# Shaping a nanobody against a BolA-like protein

The target is a BolA-like protein from Dikarya: MASQTPIEDAIRQKITAALKPTTLDIHNDSHLHAHHEPMQGVTSKETHFRVIITSESFQSKMQAARHRLVYSLLKDELAQEGGIHALQLRTMTPEEEAKRKAQEAEAE

The starting nanobody is: EVQVVESGGGLVQPGGSLRLSCAASGFASSFDYYMVAWYRQAPGNQHERVAIIIDGAFIAYPDSVKGRFTISRDNAKNTGYLQMNSLKSEDTAVYYCARSDSLNFNEPLKDYWGQGTQVTVSS

In silico complex, binder last:
């Protein structure tokens, strides 16, 4: 069975297994960058991602430590040919996510 | 505004070494979250990523250059480097530095590329 989105599938599988997130939102921005000259001729459609992760596993960890953990989990996808070129992370505990959502609801 | 400029390319004999530089300007001082990658393209070939460094700690290379190339950053100088040792004729290419960042998480990532620097490995 061949996936049309093997990198996104791997992100989801690895993050879910390791972090058991209560939120996992994966945004593929790659279509917005296919026109850049150094990217011309690149056939991968999975090069640019923004990933939002909420997990209890981030409790008591500073943002830098959370990000390093995620990079370690995705090392193969970051290292492989035609893999992730750009990865931006938002990492939260459930408490942090609830606070952010409350703040956003008040601003609306 | 935001600029990325590669330098350090040139002509070198097989077995030789070169150090490429990727100077950045116009970025915010918050470089701990930036990705820096080096790509190369030879005529008739697709672009190949030859190194990536994230947050100064995560580093990866493809097998074709592993053990020969070393990527690094100097945050104080806002500069990335690619040290290329034991060069082979197959390393001949234009080398591009790429950096990606977003001003905030709600906006798509933006790529910043240099003009490229030619590396030629020839007897």
């Amino acid at each position: 069975m061949a996936s049309q989105t093997p990198i996104e599938d791997a992100i989801r599988q690895k993050i879910t297994a390791a972090l058991k997130p209560t939120t996992l939102d994966i945004h593929n921005d790659s279509h917005l960058h296919a026109h850049h000259e150094p990217m011309q001729g690149v056939t991968s459609k999975e090069t640019h991602f923004r990933v939002i992760i909420t997990s209890e596993s981030f409790q008591s960890k500073m943002q830098a430590a959370r990000h390093r953990l995620v990079y370690s989990l995705l090392k193969d996808e970051l290292a492989q040919e035609g893999g992730i070129h750009a990865l931006q992370l938002r990492t939260m505990t459930p408490e942090e996510e609830a606070k952010r959502k409350a703040q956003e609801a008040e601003a609306e | 505004e935001v600029q990325v400029v590669e330098s350090g390319g040139g002509l070198v004999q097989p077995g030789g070494s070169l150090r490429l530089s990727c100077a950045a300007s116009g970025f915010a001082s918050s470089f701990d979250y930036y990705m820096v990658a080096w790509y190369r393209q030879a005529p008739g070939n697709q672009h190949e990523r030859v190194a990536i460094i994230i947050d100064g700690a995560f580093i990866a290379y493809p097998d074709s250059v592993k053990g020969r190339f070393t990527i690094s950053r100097d945050n104080a100088k806002n500069t990335g480097y690619l040290q290329m040792n034991s060069l082979k004729s197959e390393d001949t290419a234009v080398y591009y530095c790429a950096r990606s960042d977003s001003l905030n998480f709600n906006e798509p990532l933006k790529d910043y590329w240099g003009q490229g620097t030619q590396v030629t490995v020839s007897s």

Numbering runs sequentially along each chain. The binder's CDR2 loop rests against the target helix carrying Y71, while CDR1 reaches target H67 and H85 to L87. CDR3 covers the target's strands around R50 and Q88, and framework residues meet target P38 and H85.

All structures, and all verdicts on binding, are computed rather than measured. Each mutant is made from the running best and compared with it, and its changes are kept only where stated.

## M35Q and I54L

Problem: Rate this pair as positive, negative or null for predicted affinity.

Solution: Null, most likely. Binder M35 packs against target H85 to L87, whereas glutamine hydrogen-bonds to their backbone. Binder L54 meets target Y71 and L78 as isoleucine does. Binder L109 loses some packing, possibly offsetting the new bonds.

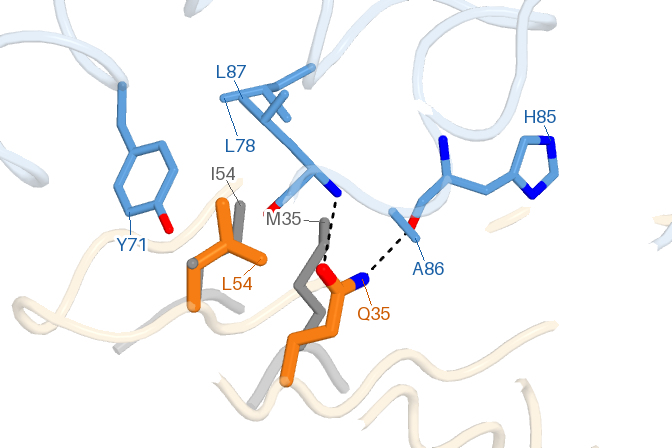
M35Q and I54L near target Y71, L78, H85 and L87, with old side chains gray, new ones orange and target residues blue. Only one of the repeated predictions is pictured each time, with dashes for its possible hydrogen bonds; the discussion ignores those that don't recur across predictions.

## M35Q and S100R

Problem: Does predicted binding get worse or better?

Solution: Better, most likely, and this becomes the running best. Binder S100 only grazes the target, but the longer arginine packs against target H85 and A86 and bonds to the H85 backbone. Binder Q35 bonds to target L87's backbone. Both plausibly supply hydrogen-bond donors to exposed carbonyls.

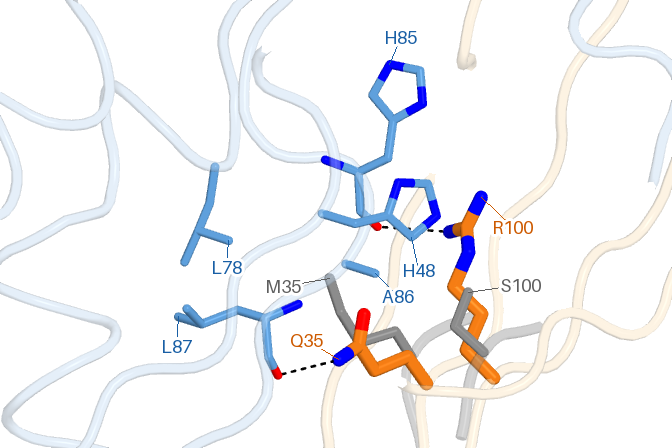
M35Q and S100R near target H85, A86 and L87.

## A57K, R100S and F105Y

Problem: Does this mutant bind the target better?

Solution: No, it is predicted to bind worse. Binder K57 loosens alanine's contact with target R68, and serine gives up arginine's backbone bond. Binder Y105 loses target R50, I52 and L89, perhaps because its added hydroxyl fits poorly.

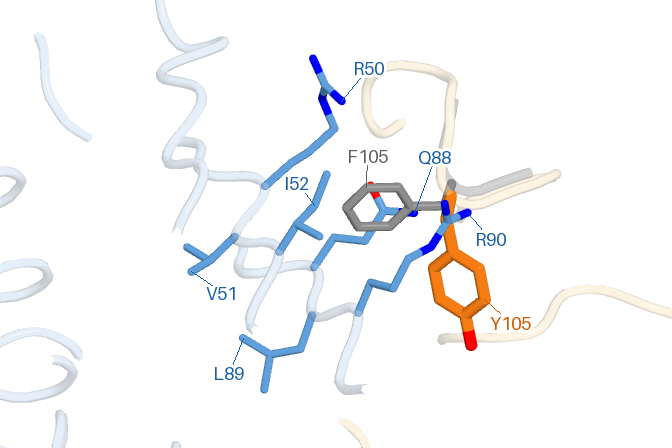
F105Y near target R50, I52, Q88 and R90.

## Y33Q, P108N and D111Q

Problem: Rate these changes as positive, negative or null for predicted affinity.

Solution: Strongly negative, with no reliable placement on the target. In the running best, binder Y33 packs against target H67, proline against target D29 and L32, and aspartate bonds to target H33 and H48. Losing either ring or the charge could matter.

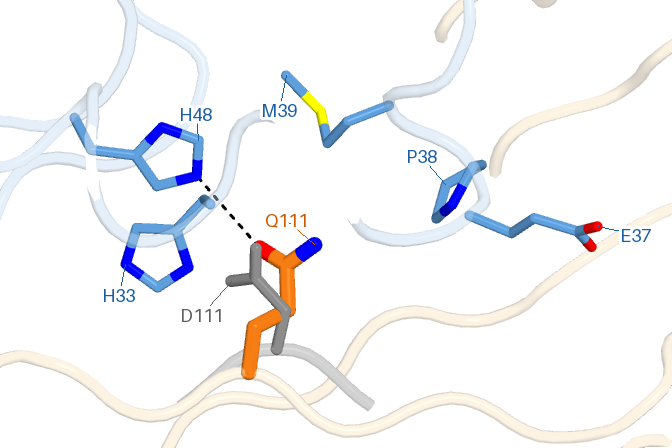
D111Q near target H33 and H48.

## Q35W, F105H and L109M

Problem: Can you tell whether binding gets worse or better?

Solution: Far worse, by prediction, and the pose is uncertain. Tryptophan may crowd the place where glutamine bonds to target L87, while histidine may be too polar for phenylalanine's patch around target I52. Methionine's effect at leucine's site beside target A86 cannot be separated out.

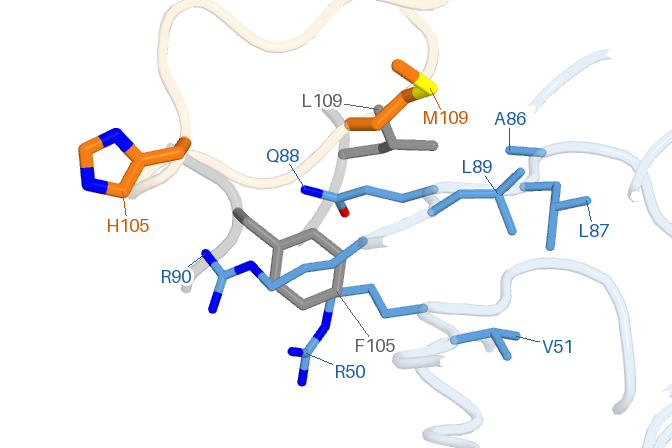
L109M and F105H, laid onto the earlier pose, near target R50 and A86 to R90.

## Q35V, R100S and D111Y

Problem: Does the nanobody bind better with these changes?

Solution: No, far worse in the prediction, which finds no dependable pose. The replaced side chains hydrogen-bond to target L87, H85, H33 and H48, so several polar anchors probably disappear together.

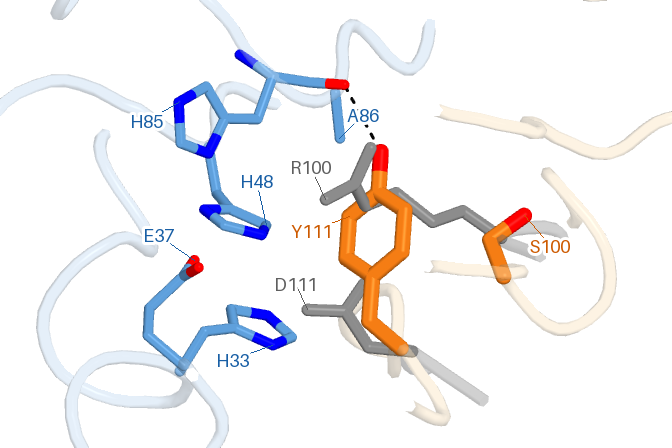
D111Y and R100S near target H33, H48 and H85.

## N106V, L109M and D111E

Problem: Is this trio positive, negative or null for predicted affinity?

Solution: Positive, most likely, giving a new running best. The longer binder E111 keeps aspartate's bonds to target H33 and H48 and also reaches H36. Binder M109 retains packing against target A86 and Q88, its backbone bond moving from target H33 to D29. Binder position 106 remains marginal. No single change can be credited.

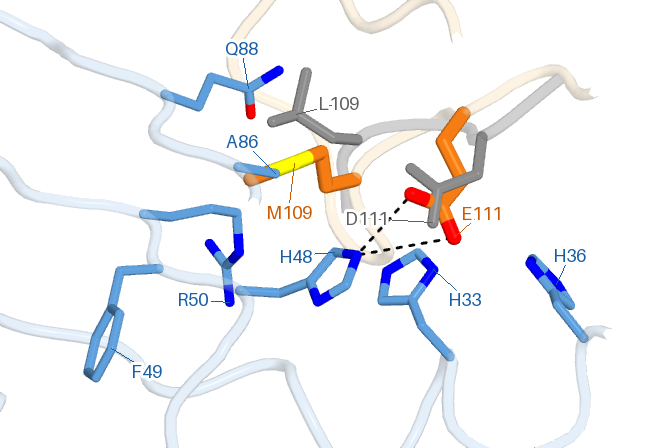
L109M and D111E near target H33, H36, H48 and Q88.

## D55N and F58V

Problem: Is binding expected to get worse or better?

Solution: Worse, most likely. Asparagine loses aspartate's bonds to target H67 and Y71, and valine seems too short to replace the ring lying against target Y71, K75 and L78. The pose shifts, and binder Q35 and Y39 lose hydrogen bonds too.

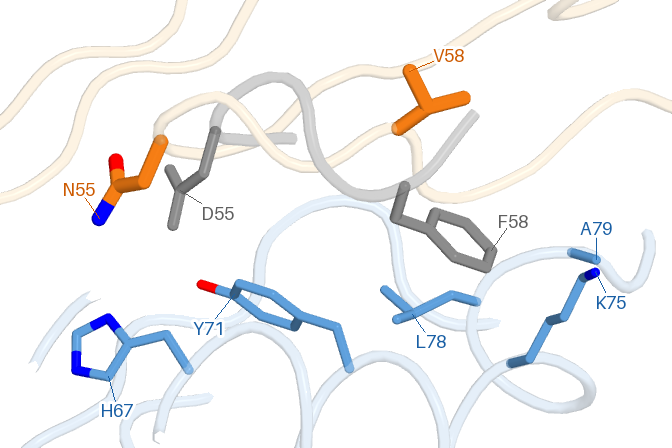
F58V and D55N near target H67, Y71, K75 and L78.

## S102G

Problem: Does the nanobody bind better with S102G?

Solution: No, predicted binding is worse. Binder S102 pairs backbone to backbone with target L89, whereas glycine merely brushes target Q88. Glycine has the atoms for that bond, so its flexibility may be unsettling the loop.

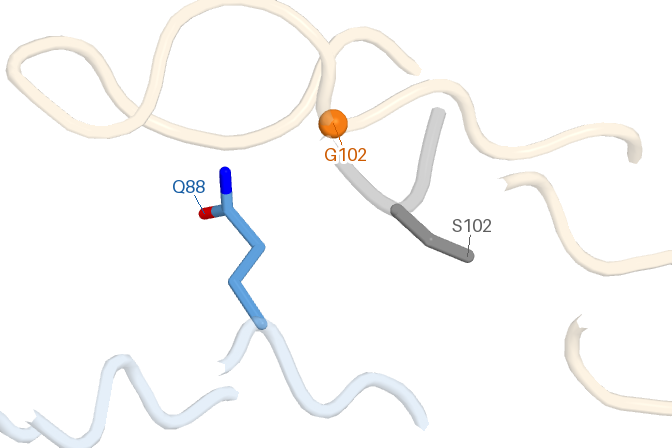
S102G near target Q88, with the old binder laid onto the new pose.

## V106D

Problem: Rate V106D as positive, negative or null for predicted affinity.

Solution: Positive, most likely, and it joins the running best. Valine grazes target R50, aspartate makes no lasting contact, and binder E111 loses its bond to target H36. These contacts do not explain the gain, though longer-range attraction to target arginines might.

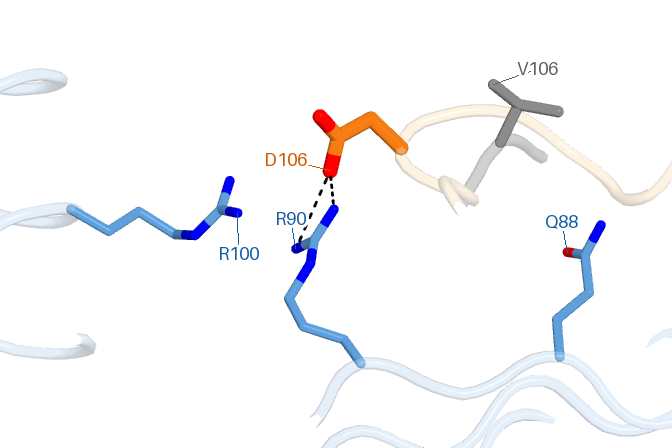
V106D near target Q88, R90 and R100.

## D101L and D106G

Problem: Can you tell whether this pair makes binding worse or better?

Solution: Far worse, as modelled. Binder position 101 loses its backbone bond to target Q88, while position 106 still lacks a stable partner. Binder Y33 also leaves target Q63 and A64. Removing two negative charges may alter both loop shape and attraction.

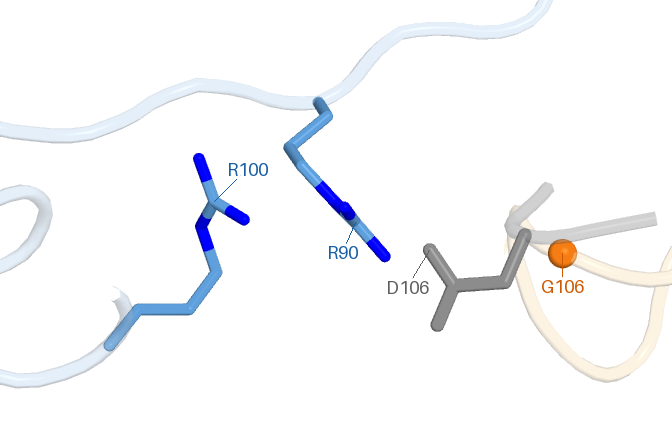
D106G near target R90 and R100.

## D55E and L103K

Problem: Does this mutant bind better?

Solution: No, it is predicted to be far worse. Glutamate preserves aspartate's bonds to target H67 and Y71, but lysine loses leucine's packing against target Q63. Binder Y33 and D101 also lose hydrogen bonds, suggesting that the disturbance spreads.

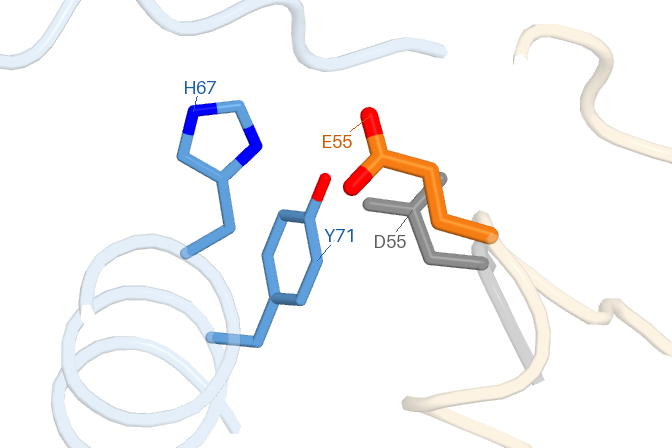
D55E near target H67 and Y71.

## P108N

Problem: Is P108N positive, negative or null for predicted affinity?

Solution: Negative, most likely. Proline rests against target L32, which asparagine only skims, and binder M109 loses its backbone bond to target D29. The ring probably provides both nonpolar contact and loop stiffness.

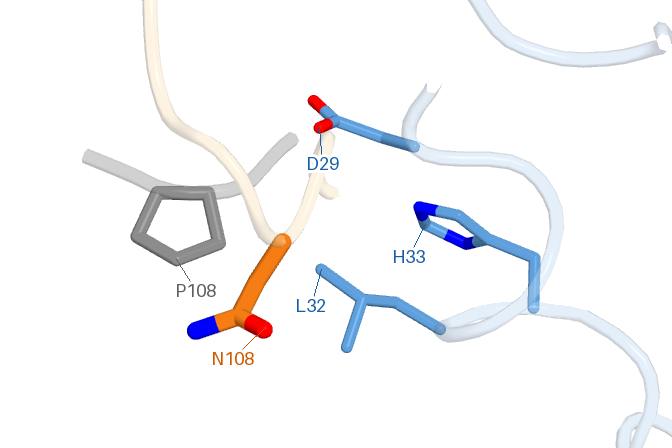
P108N near target D29, L32 and H33.

## Y33S

Problem: Does predicted binding get worse or better with Y33S?

Solution: Worse, most likely. Tyrosine packs against target Q63, A64 and H67 and bonds to the A64 backbone. Serine keeps none of this, presumably for lack of reach.

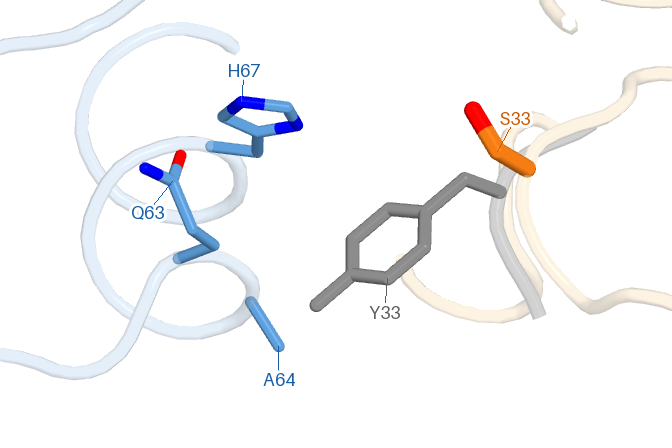
Y33S near target Q63, A64 and H67.

## F105M and D106W

Problem: Do these changes improve binding?

Solution: No, computed binding is far worse. Methionine loses phenylalanine's contacts with target R50 and I52. Unlike aspartate, tryptophan packs against target I52 and the target's own R100, but binder Y33 loses target Q63 and A64. The added bulk apparently cannot compensate.

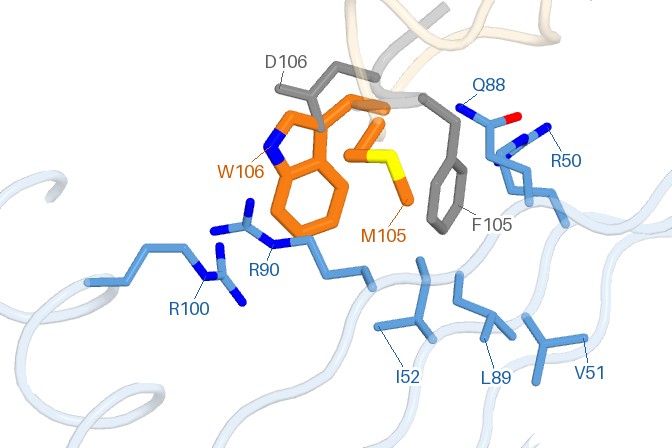
F105M and D106W near target R50, I52, R90 and R100.

## A57S, S102D and F105L

Problem: Rate this mutant as positive, negative or null for predicted affinity.

Solution: Strongly negative. Binder S57 keeps alanine's contacts, while binder D102 trades the backbone pairing with target L89 for a bond to Q88. Leucine, like tyrosine and methionine, misses target R50 and I52, suggesting that a plain aromatic ring fits best.

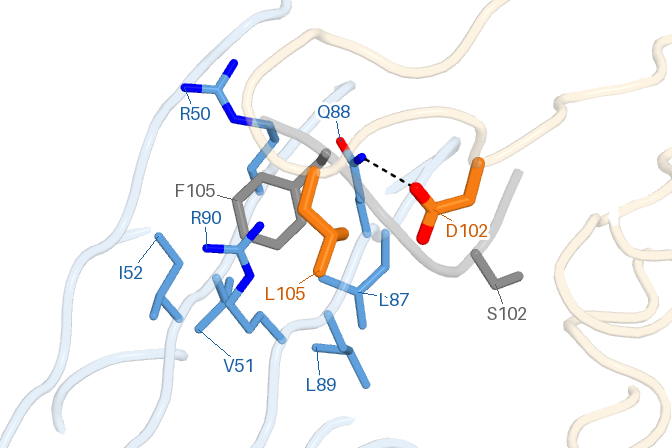
F105L and S102D near target R50, I52, Q88 and L89.

## R100K, E107L and M109R

Problem: Can you tell whether binding worsens or improves?

Solution: It is predicted to worsen greatly. Lysine loses arginine's bond to target H85, although binder L107 gains a backbone bond to target Q88. Binder R109 forms a salt bridge with target D29 but sheds much of methionine's packing and sits near target R50, where like charges may repel.

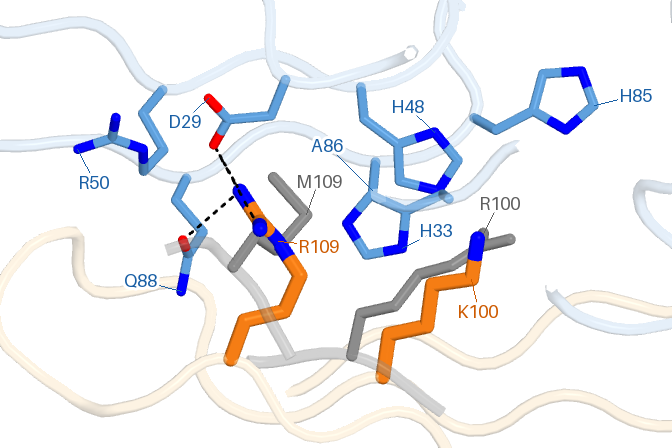
M109R and R100K near target D29, R50 and H85.

## Q35E and I54L

Problem: Does the nanobody bind better with this pair?

Solution: No, far worse in the prediction. Leucine again preserves contact with target Y71 and L78. Glutamate loses glutamine's bond to target L87, plausibly because a carboxylate cannot donate to a backbone carbonyl. Binder Y33 loses contacts too.

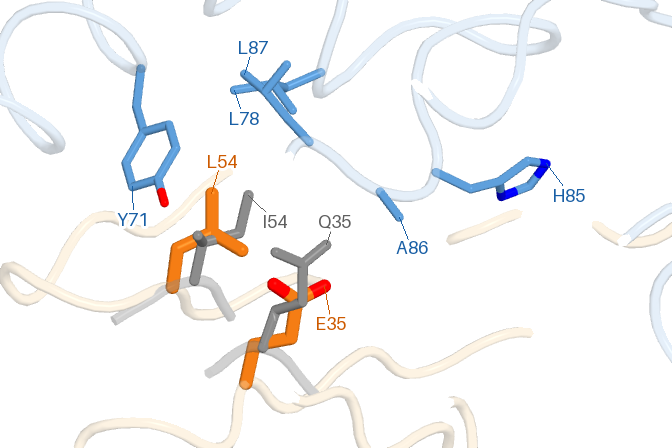
I54L and Q35E near target Y71, L78, H85 and L87.

## Y33L, D55R and R100G

Problem: Are these changes positive, negative or null for predicted affinity?

Solution: Strongly negative. Leucine loses tyrosine's patch around target A64, binder R55 keeps target H67 but loses Y71, and glycine abandons target H85 and A86. All three binding loops probably suffer.

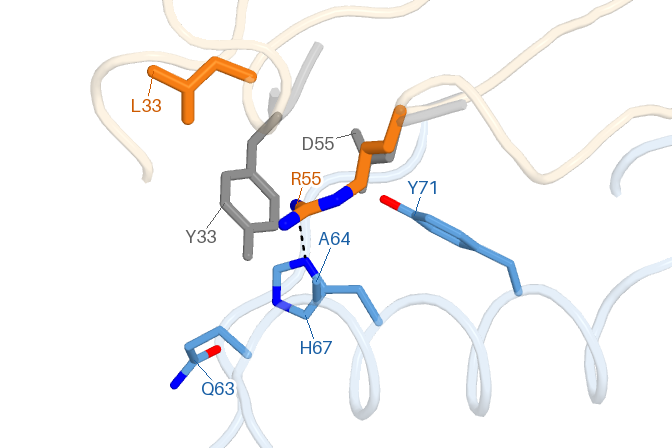
D55R and Y33L near target Q63, A64, H67 and Y71.

## What this target wants

The overall best is the V106D mutant, predicted to bind far better than the start. It carries M35Q, S100R, N106D, L109M and D111E: EVQVVESGGGLVQPGGSLRLSCAASGFASSFDYYQVAWYRQAPGNQHERVAIIIDGAFIAYPDSVKGRFTISRDNAKNTGYLQMNSLKSEDTAVYYCARRDSLNFDEPMKEYWGQGTQVTVSS

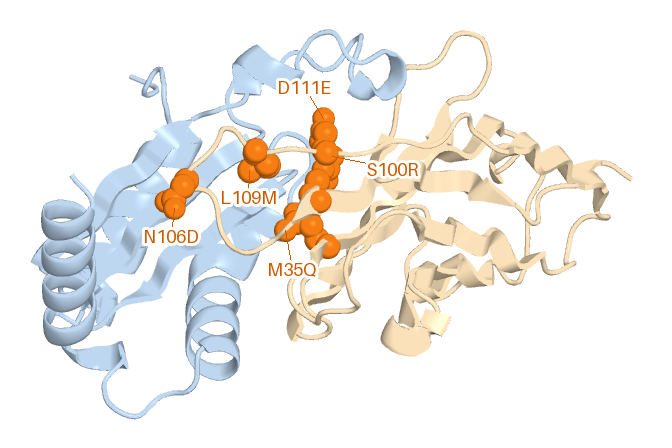
The final complex, with the target pale blue, the binder pale orange and side chains differing from the start as orange spheres.

The predictions favor hydrogen-bond donors, binder Q35 and R100, facing the target backbone from H85 to L87. They favor aromatic rings at binder Y33, F58 and F105, and acidic side chains at binder 55 and 111 beside target histidines, with another at binder 106. In CDR3, they prefer serine at 102, proline at 108 and nonpolar packing at 103 and 109.

They disfavor shrinking the aromatic residues, loosening CDR3, or placing negative charge at binder 35 or positive charge at binder 109. Only binder positions 33, 102, 106 and 108 are tested alone, so the other preferences are inferred from combined changes.